Client: The site on bacterial methylglyoxal synthase mixes exposed hydrophobic side chains with charged and polar ones. How can a 63-residue minibinder cover the first kind without stranding the others away from water?

The target sequence is: MLRIAMIAHDGKKADLVSFLLHNKELFKSSQLIATATTGSFLEKAGFKVTKVLSGPSGGDAQIGAKVANGEVDFVFFFRDPLGKHPHEPDVQMLMRLCDVHNIPLATNPASAEYLLKGMIADEHTDI

The starting binder is: MDAEFYEGFINRFYRMDERGASREEIIEQAEEILAVVRENPEDEVDAEFARRLEEVIREFESR

Backbone model:
Amino acid sequence: MLRIAMIAHDGKKADLVSFLLHNKELFKSSQLIATATTGSFLEKAGFKVTKVLSGPSGGDAQIGAKVANGEVDFVFFFRDPLGKHPHEPDVQMLMRLCDVHNIPLATNPASAEYLLKGMIADEHTDI
Amino acid sequence: MDAEFYEGFINRFYRMDERGASREEIIEQAEEILAVVRENPEDEVDAEFARRLEEVIREFESR
């Protein structure tokens, strides 16, 4: 069972949820880790979700801690490349943690699609 | 559910239209969201969002 963190800037949350719904069957055996509002909607849609706090209440930090503790296999972080980001240090921290711990990271739907294909292929390589 | 979260989906459909997505693609994605909300409505915010999604679908169908 893969553990996959789901994070998006406010203007990209709909994009993230839409990507997940379009590919729902491919996430059937995955455990999602998502912030409260996004996670509640994903649960309603039938995904297996561990919810963390909302972003303003510290959910991003909770996800970072899970990455640092080796509790996350993949990170989907759909970021807004054109907006002002008062939390830019938090974004950089999470990306750095993924680099440090060698965790795959996708920041847009095209990249996420390739990670999803790799995720499926790896399920068939164990003996 | 949070009404502001739901408004993000409505805004996205109109952005897709502005960027040249087909009406069929927009309708398909709107119907995917509607199916989630309609099957398990928890409160009046969910019910109102479902009605808005139906209106958006009808709008794009009429184009």

Consultant: We can take it trial by trial, comparing each variant with the parent sequence, the best binder so far. The complexes and the binding outcomes drawn from them are computed, not measured.

Client: Assume F to L at position 9 and A to E at position 21 are introduced. Binder F9 rests against target A14 and V17, while binder A21 has no steady contact. Is binding predicted to drop?

Consultant: Yes, it's predicted to drop, so the parent sequence stays. L9 reaches only A14, and binder V37 loses target F41. Thinner hydrophobic coverage may be responsible, though neither substitution is tested alone.

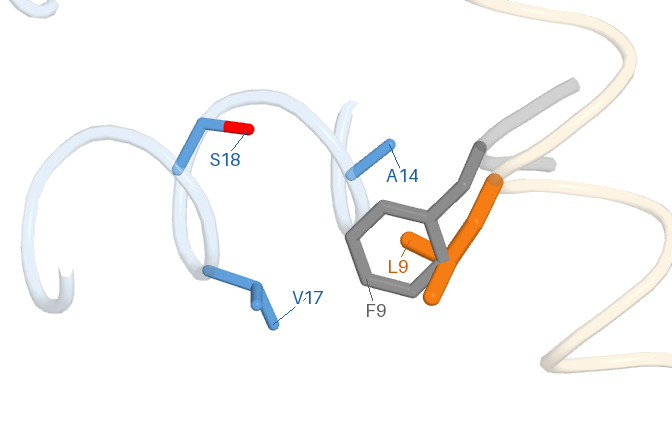
F to L at position 9 beside target A14, V17 and S18, with the old side chain gray, the new one orange and target residues blue. Throughout, dashed lines are the polar contacts of just the one model drawn; the text follows the consensus of the predictions, so the two can differ.

Client: Take F to L at position 9, R to H at 12 and N to I at 40. Binder R12 touches target A14, forms a salt bridge with D15 and hydrogen-bonds to S18; binder N40's backbone bonds to target K44. Where does this variant stand?

Consultant: Behind the parent sequence in predicted binding. H12 hydrogen-bonds to D15 but lacks the salt bridge and S18 bond, and L9 again misses target V17. New packing between I40 and K44 apparently doesn't compensate.

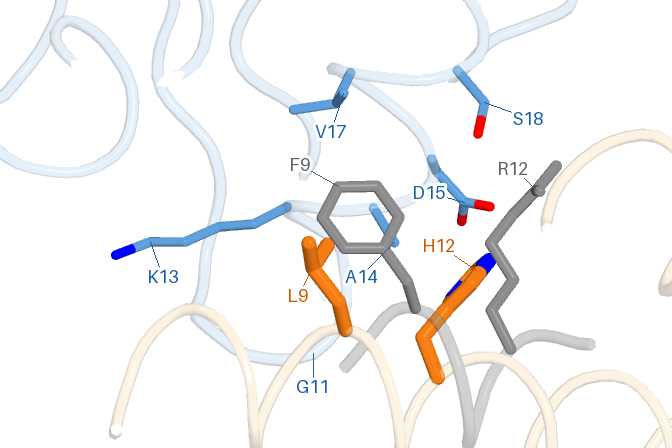
R to H at position 12 and F to L at 9, near target A14, D15 and V17.

Client: What is your verdict on F to Y at position 9 with R to I at 12, replacing those same contacts: help, hindrance or neither?

Consultant: A predicted hindrance. Y9 adds target S18, but I12 only packs against target A14 and D15, and binder V36 loses target L21. These mixed changes don't single out a cause.

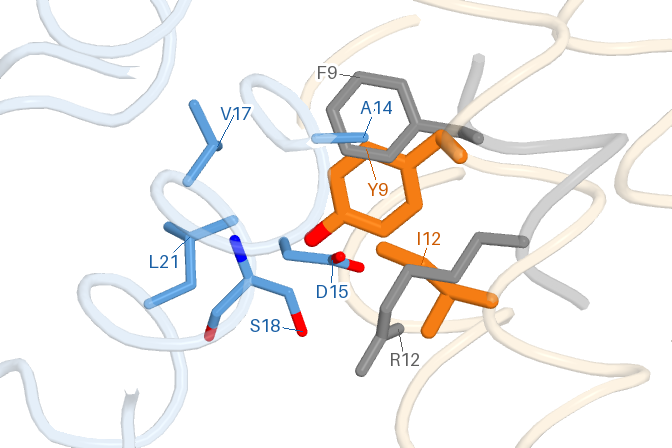
F to Y at position 9 and R to I at 12, near target A14, D15, V17 and S18.

Client: Good or bad for binding: G to E at position 8 with R to L at 12? Binder G8 only grazes target A14.

Consultant: Good, by prediction, and both enter the parent sequence. E8 lies against target G11 and K13 and hydrogen-bonds to the backbone of K13 and A14, while L12 covers target A14 and D15. Carboxylates suit the free backbone amides at a helix's start, which may outweigh losing arginine's polar bonds.

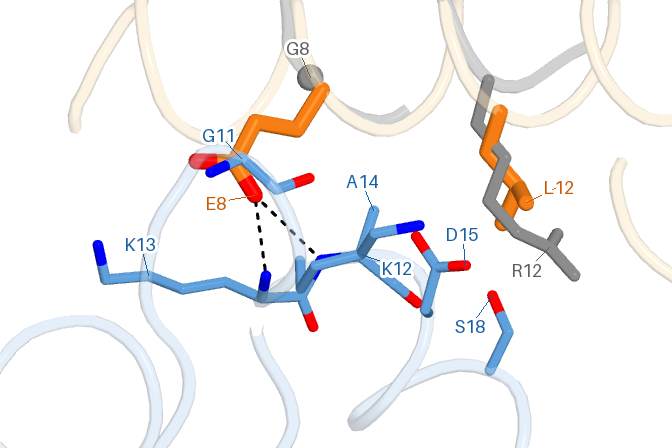
R to L at position 12 and G to E at 8, near target G11, K13, A14 and D15.

Client: Assume Q to R at position 29, E to N at 39 and F to A at 49. Binder Q29 brushes target S18; the others lack steady contacts. Is binding predicted to drop?

Consultant: No, it's predicted to rise, and all three carry forward. R29 hydrogen-bonds to S18 and leans on target H22, plausibly thanks to its reach. N39 and A49 remain off the interface, but could contribute indirectly.

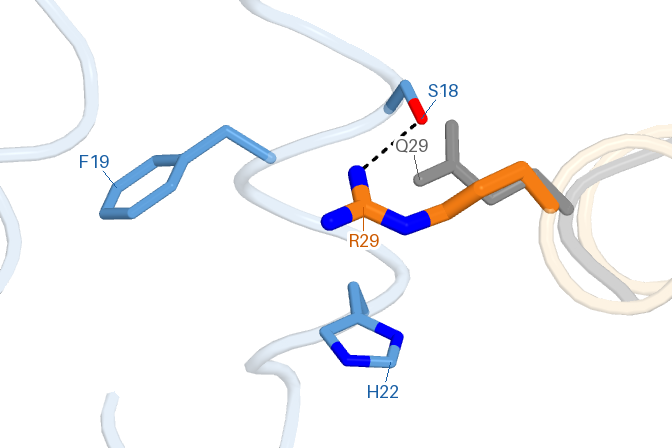
Q to R at position 29, near target S18, F19 and H22.

Client: Consider Y to W at position 6, R to K at 29 and V to Q at 36. Binder Y6 touches target F41, and V36 nestles among target L21, F41, K44 and A45. Where does that stand against the parent sequence?

Consultant: Far behind, in the prediction. W6 keeps F41, but K29 hardly reaches target S18, Q36 loses L21 and K44, and binder E32 releases target H22. A polar amide probably suits that hydrophobic patch poorly.

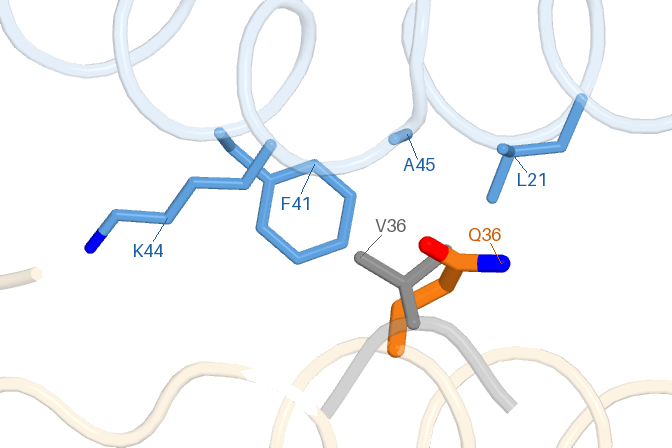
V to Q at position 36, near target L21, F41, K44 and A45.

Client: Help, hindrance or neither: F to V at position 5, Y to F at 6 and R to L at 29? Binder F5 sits against target K13, T37 and F41.

Consultant: A large predicted hindrance. No reliable bound arrangement emerges, so contacts can't explain it. Removing both F5's ring and R29's hydrogen bond is a plausible cost.

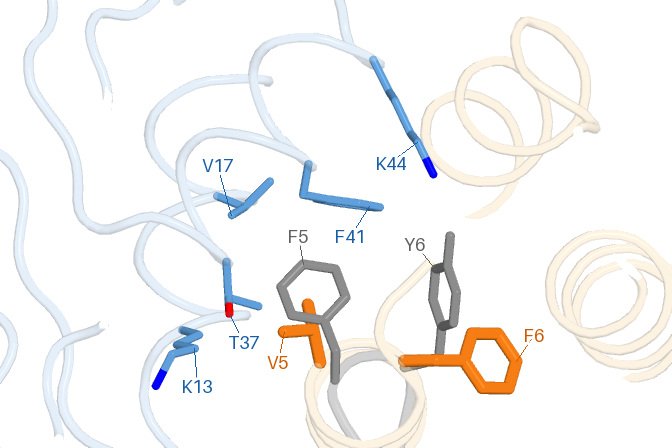
F to V at position 5 and Y to F at 6, near target K13, T37 and F41.

Client: Binder E8 bonds to the target backbone, and E32 bonds to and touches target H22. Good or bad: E to R at position 8 with E to D at 32?

Consultant: Neither; predicted binding is about level, and the parent sequence stays. R8 bonds to the backbone of target D10 instead, and D32 touches target L21. The new contacts may offset those lost.

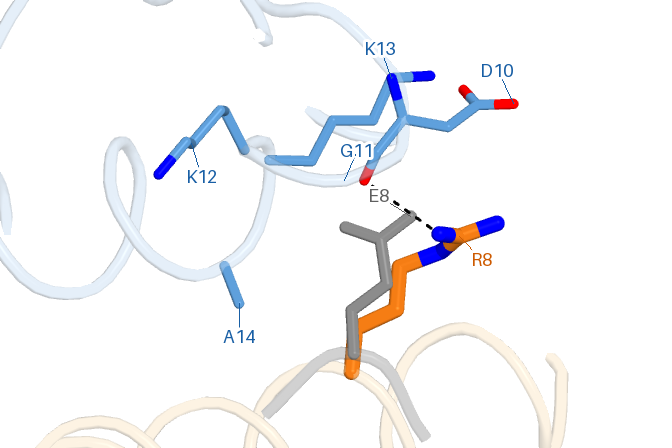
E to R at position 8, near target D10, G11 and K13.

Client: Assume E to L at position 8, E to N at 32 and D to W at 46, where binder D46 forms a salt bridge with target K44. Is binding predicted to drop?

Consultant: Yes, it's predicted to drop sharply. The binder's placement is too uncertain to read, though giving up three carboxylates with polar partners could be costly.

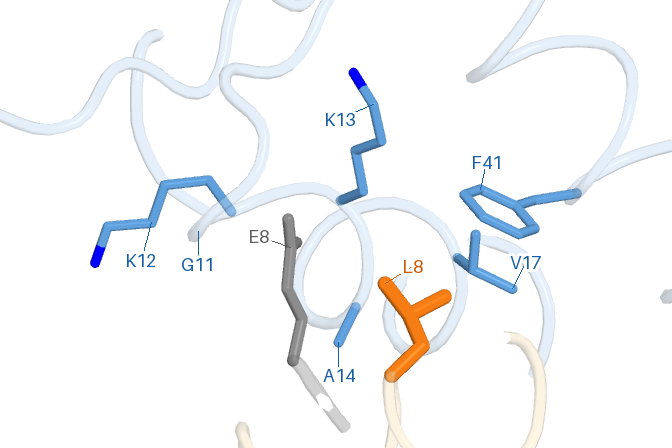
E to L at position 8, near target G11, K13 and A14.

Client: Where does A to P at position 3 with F to V at 9 stand? Binder A3 has no steady contact, and F9 still touches target A14 and V17.

Consultant: Ahead in predicted binding, so both are kept. P3 stays off the target and V9 touches only A14, but binder F5 takes over V17, and binder N40 regains a backbone bond to target K44. A smaller residue may work when a neighbor covers V17; proline might also favor the helix's start.

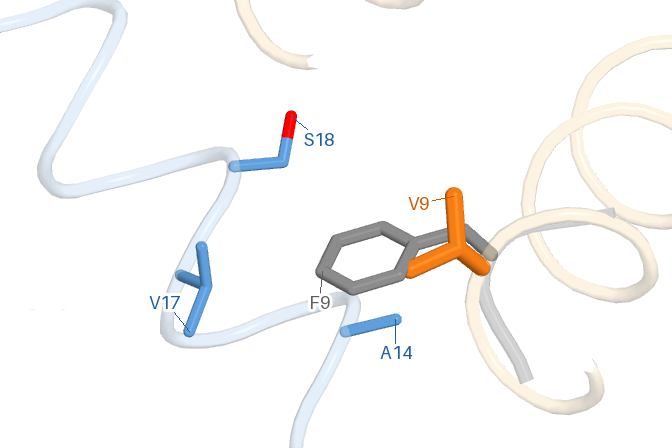
F to V at position 9, near target A14, V17 and S18.

Client: Your verdict on E to D at position 8 with R to E at 29? Binder E8 now bonds to target K13's backbone and pairs with its charge, while R29 contacts target S18 and H22.

Consultant: A hindrance, as modelled. D8 retains only target G11, probably being too short for K13. E29 hydrogen-bonds to both S18 and H22, but binder I33 loses target L21.

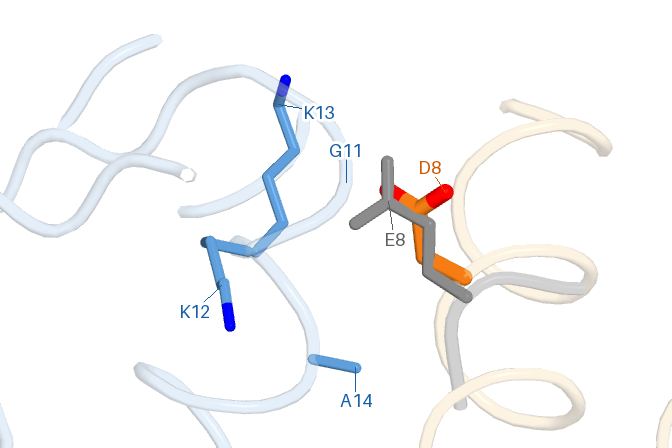
E to D at position 8, near target G11 and K13.

Client: Good or bad: E to W at position 8, L to V at 12 and R to D at 15? Binder L12 covers target A14 and D15; binder R15 pairs with that aspartate, close to target K12.

Consultant: Very bad, by prediction. W8 touches target D10 and K13 without polar bonds, V12 keeps only A14, and the binder's new aspartate finds no partner. Losing the charge pairs probably contributes.

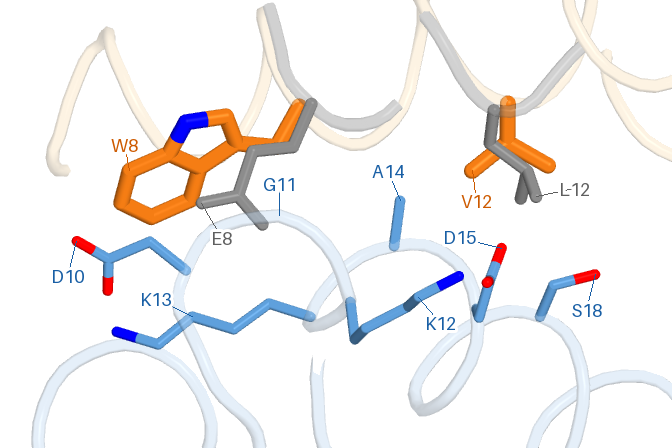
E to W at position 8 and L to V at 12, near target D10, K13, A14 and D15.

Client: Assume E to A at position 18 and E to D at 48, neither steadily touching the target. Is binding predicted to drop?

Consultant: No, it's predicted to stay about level, and neither is kept. Both replacements also lack steady contacts, which likely explains it.

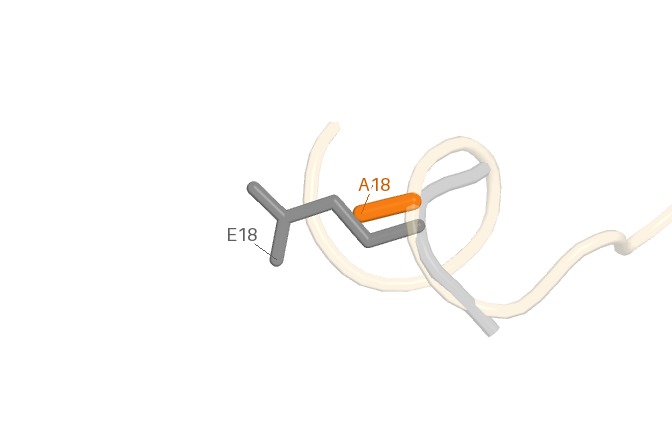
E to A at position 18, with no target residue close enough to draw.

Client: Take L to W at position 12, R to S at 29 and E to L at 32, whose present residues together cover target A14, D15, S18 and H22. Where does this stand?

Consultant: Far behind the parent sequence, as computed. W12 spreads onto target G11, K12 and D80, and S29 still bonds to S18. However, L32 cannot hydrogen-bond to H22, binder E8 loses its backbone bond and binder R15 its salt bridge. The bulky ring may displace those polar contacts.

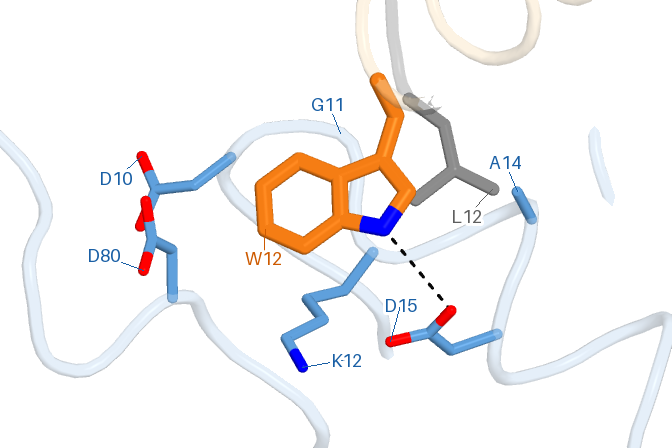
L to W at position 12 near target K12, D15 and D80, with the old binder laid onto the new pose.

Client: Help, hindrance or neither: R to L at position 29, E to L at 32 and N to E at 40? They currently hydrogen-bond to target S18, H22 and K44, respectively.

Consultant: A large hindrance in the prediction. L29 touches S18 and H22, L32 touches target L21, and E40 keeps only its backbone's bond to K44. Hydrophobic contact seems a poor replacement for hydrogen bonds along this edge.

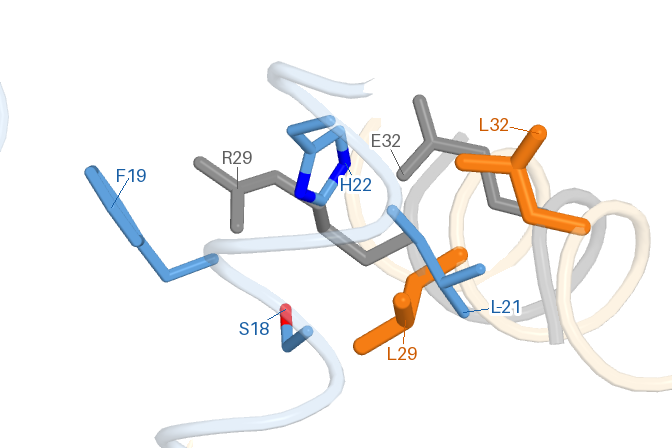
R to L at position 29 and E to L at 32, near target S18, L21 and H22.

Client: Good or bad: M to Q at position 1, L to V at 12 and E to S at 32? Binder M1 lies against target S40, F41 and K44.

Consultant: Predicted to be very bad. There is no dependable complex to inspect, so reduced packing and a lost bond to target H22 are only guesses.

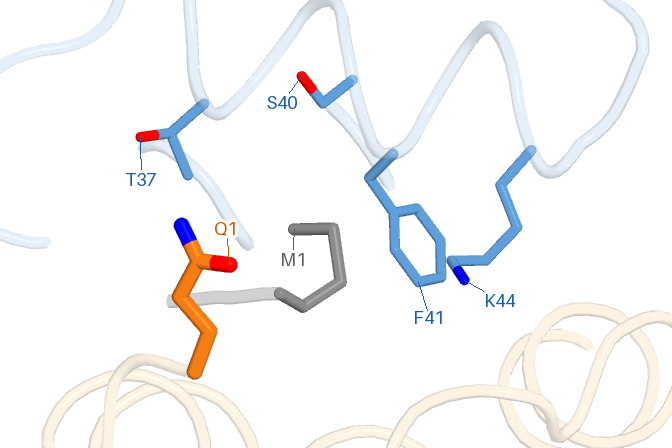
M to Q at position 1 near target S40, F41 and K44, with the variant laid onto the earlier design's pose.

Client: Assume R to Y at position 15 and I to F at 33. Binder R15 pairs with target D15, and I33 touches target L21. Is binding predicted to drop?

Consultant: No, it's predicted to stay roughly level, so the parent sequence stands. F33 adds target V17, S18 and F41, whereas Y15 has no steady contact and binder E8 loses its salt bridge. Broader packing may balance the lost charge pairs.

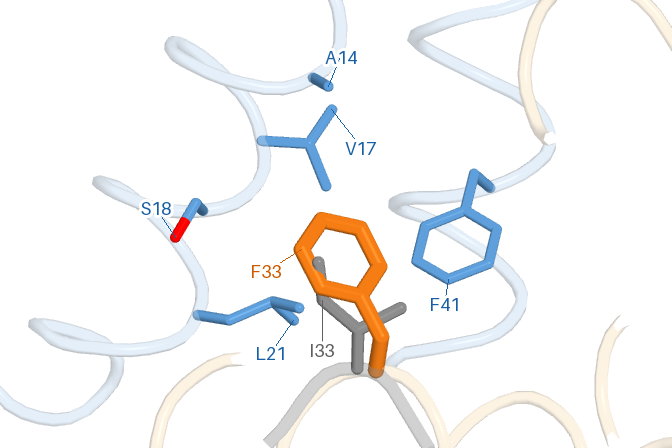
I to F at position 33, near target V17, S18, L21 and F41.

Client: Where does L to Y at position 12 with E to S at 32 stand? The old residues touch target A14, D15 and H22.

Consultant: Far behind in predicted binding. Y12 hydrogen-bonds to target K12 but leaves A14, and S32 scarcely reaches H22. Binder E8 and R29 lose hydrogen bonds too, again suggesting that a large ring at 12 unsettles the interface.

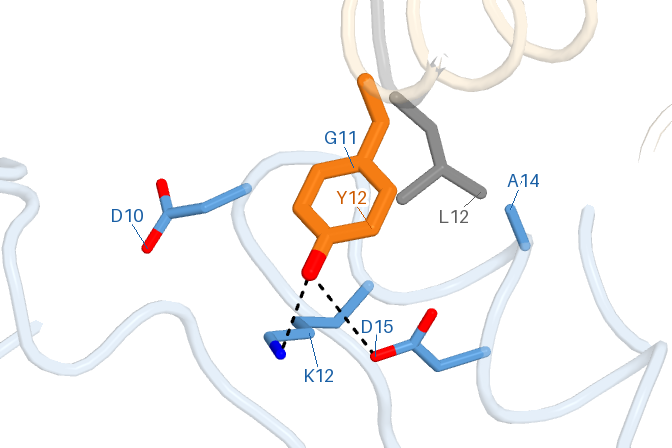
L to Y at position 12 near target G11, K12 and D15, with the old binder laid onto the new pose.

Client: Which design is best overall?

Consultant: The one carrying P3, E8, V9, L12, R29, N39 and A49. It is predicted to bind far better than the start, with a confidently modelled interface.

Its sequence is: MDPEFYEEVINLFYRMDERGASREEIIERAEEILAVVRNNPEDEVDAEAARRLEEVIREFESR

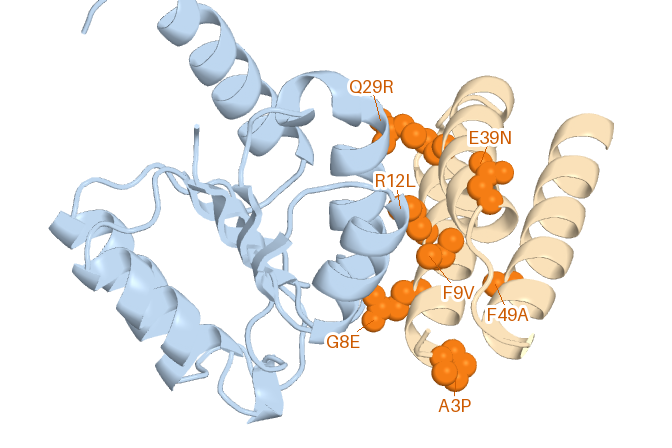
The whole final complex, with the target pale blue, the binder pale orange and side chains that differ from the start as orange spheres.

Client: What does this target want from a binder?

Consultant: The predictions favor a hydrophobic center, with binder M1, F5, Y6, I33, V36 and V37 together covering target V17, L21 and F41. Modest aliphatic side chains, binder V9 and L12, fit over target A14.

Around that center, they favor polar groups with enough reach: binder E8 for target K13 and its backbone, R15 for target D15, R29 and E32 for target S18 and H22, and N40, E42 and D46 for target K44. Variants carrying R8 with D32, or Y15 with F33, come out about level, so there is some latitude.

They disfavor variants with large aromatics or valine at binder position 12, hydrophobic residues at 8, 29 or 32, serine at 32, or glutamine at 36. Because the substitutions come in groups, each of these preferences remains an inference.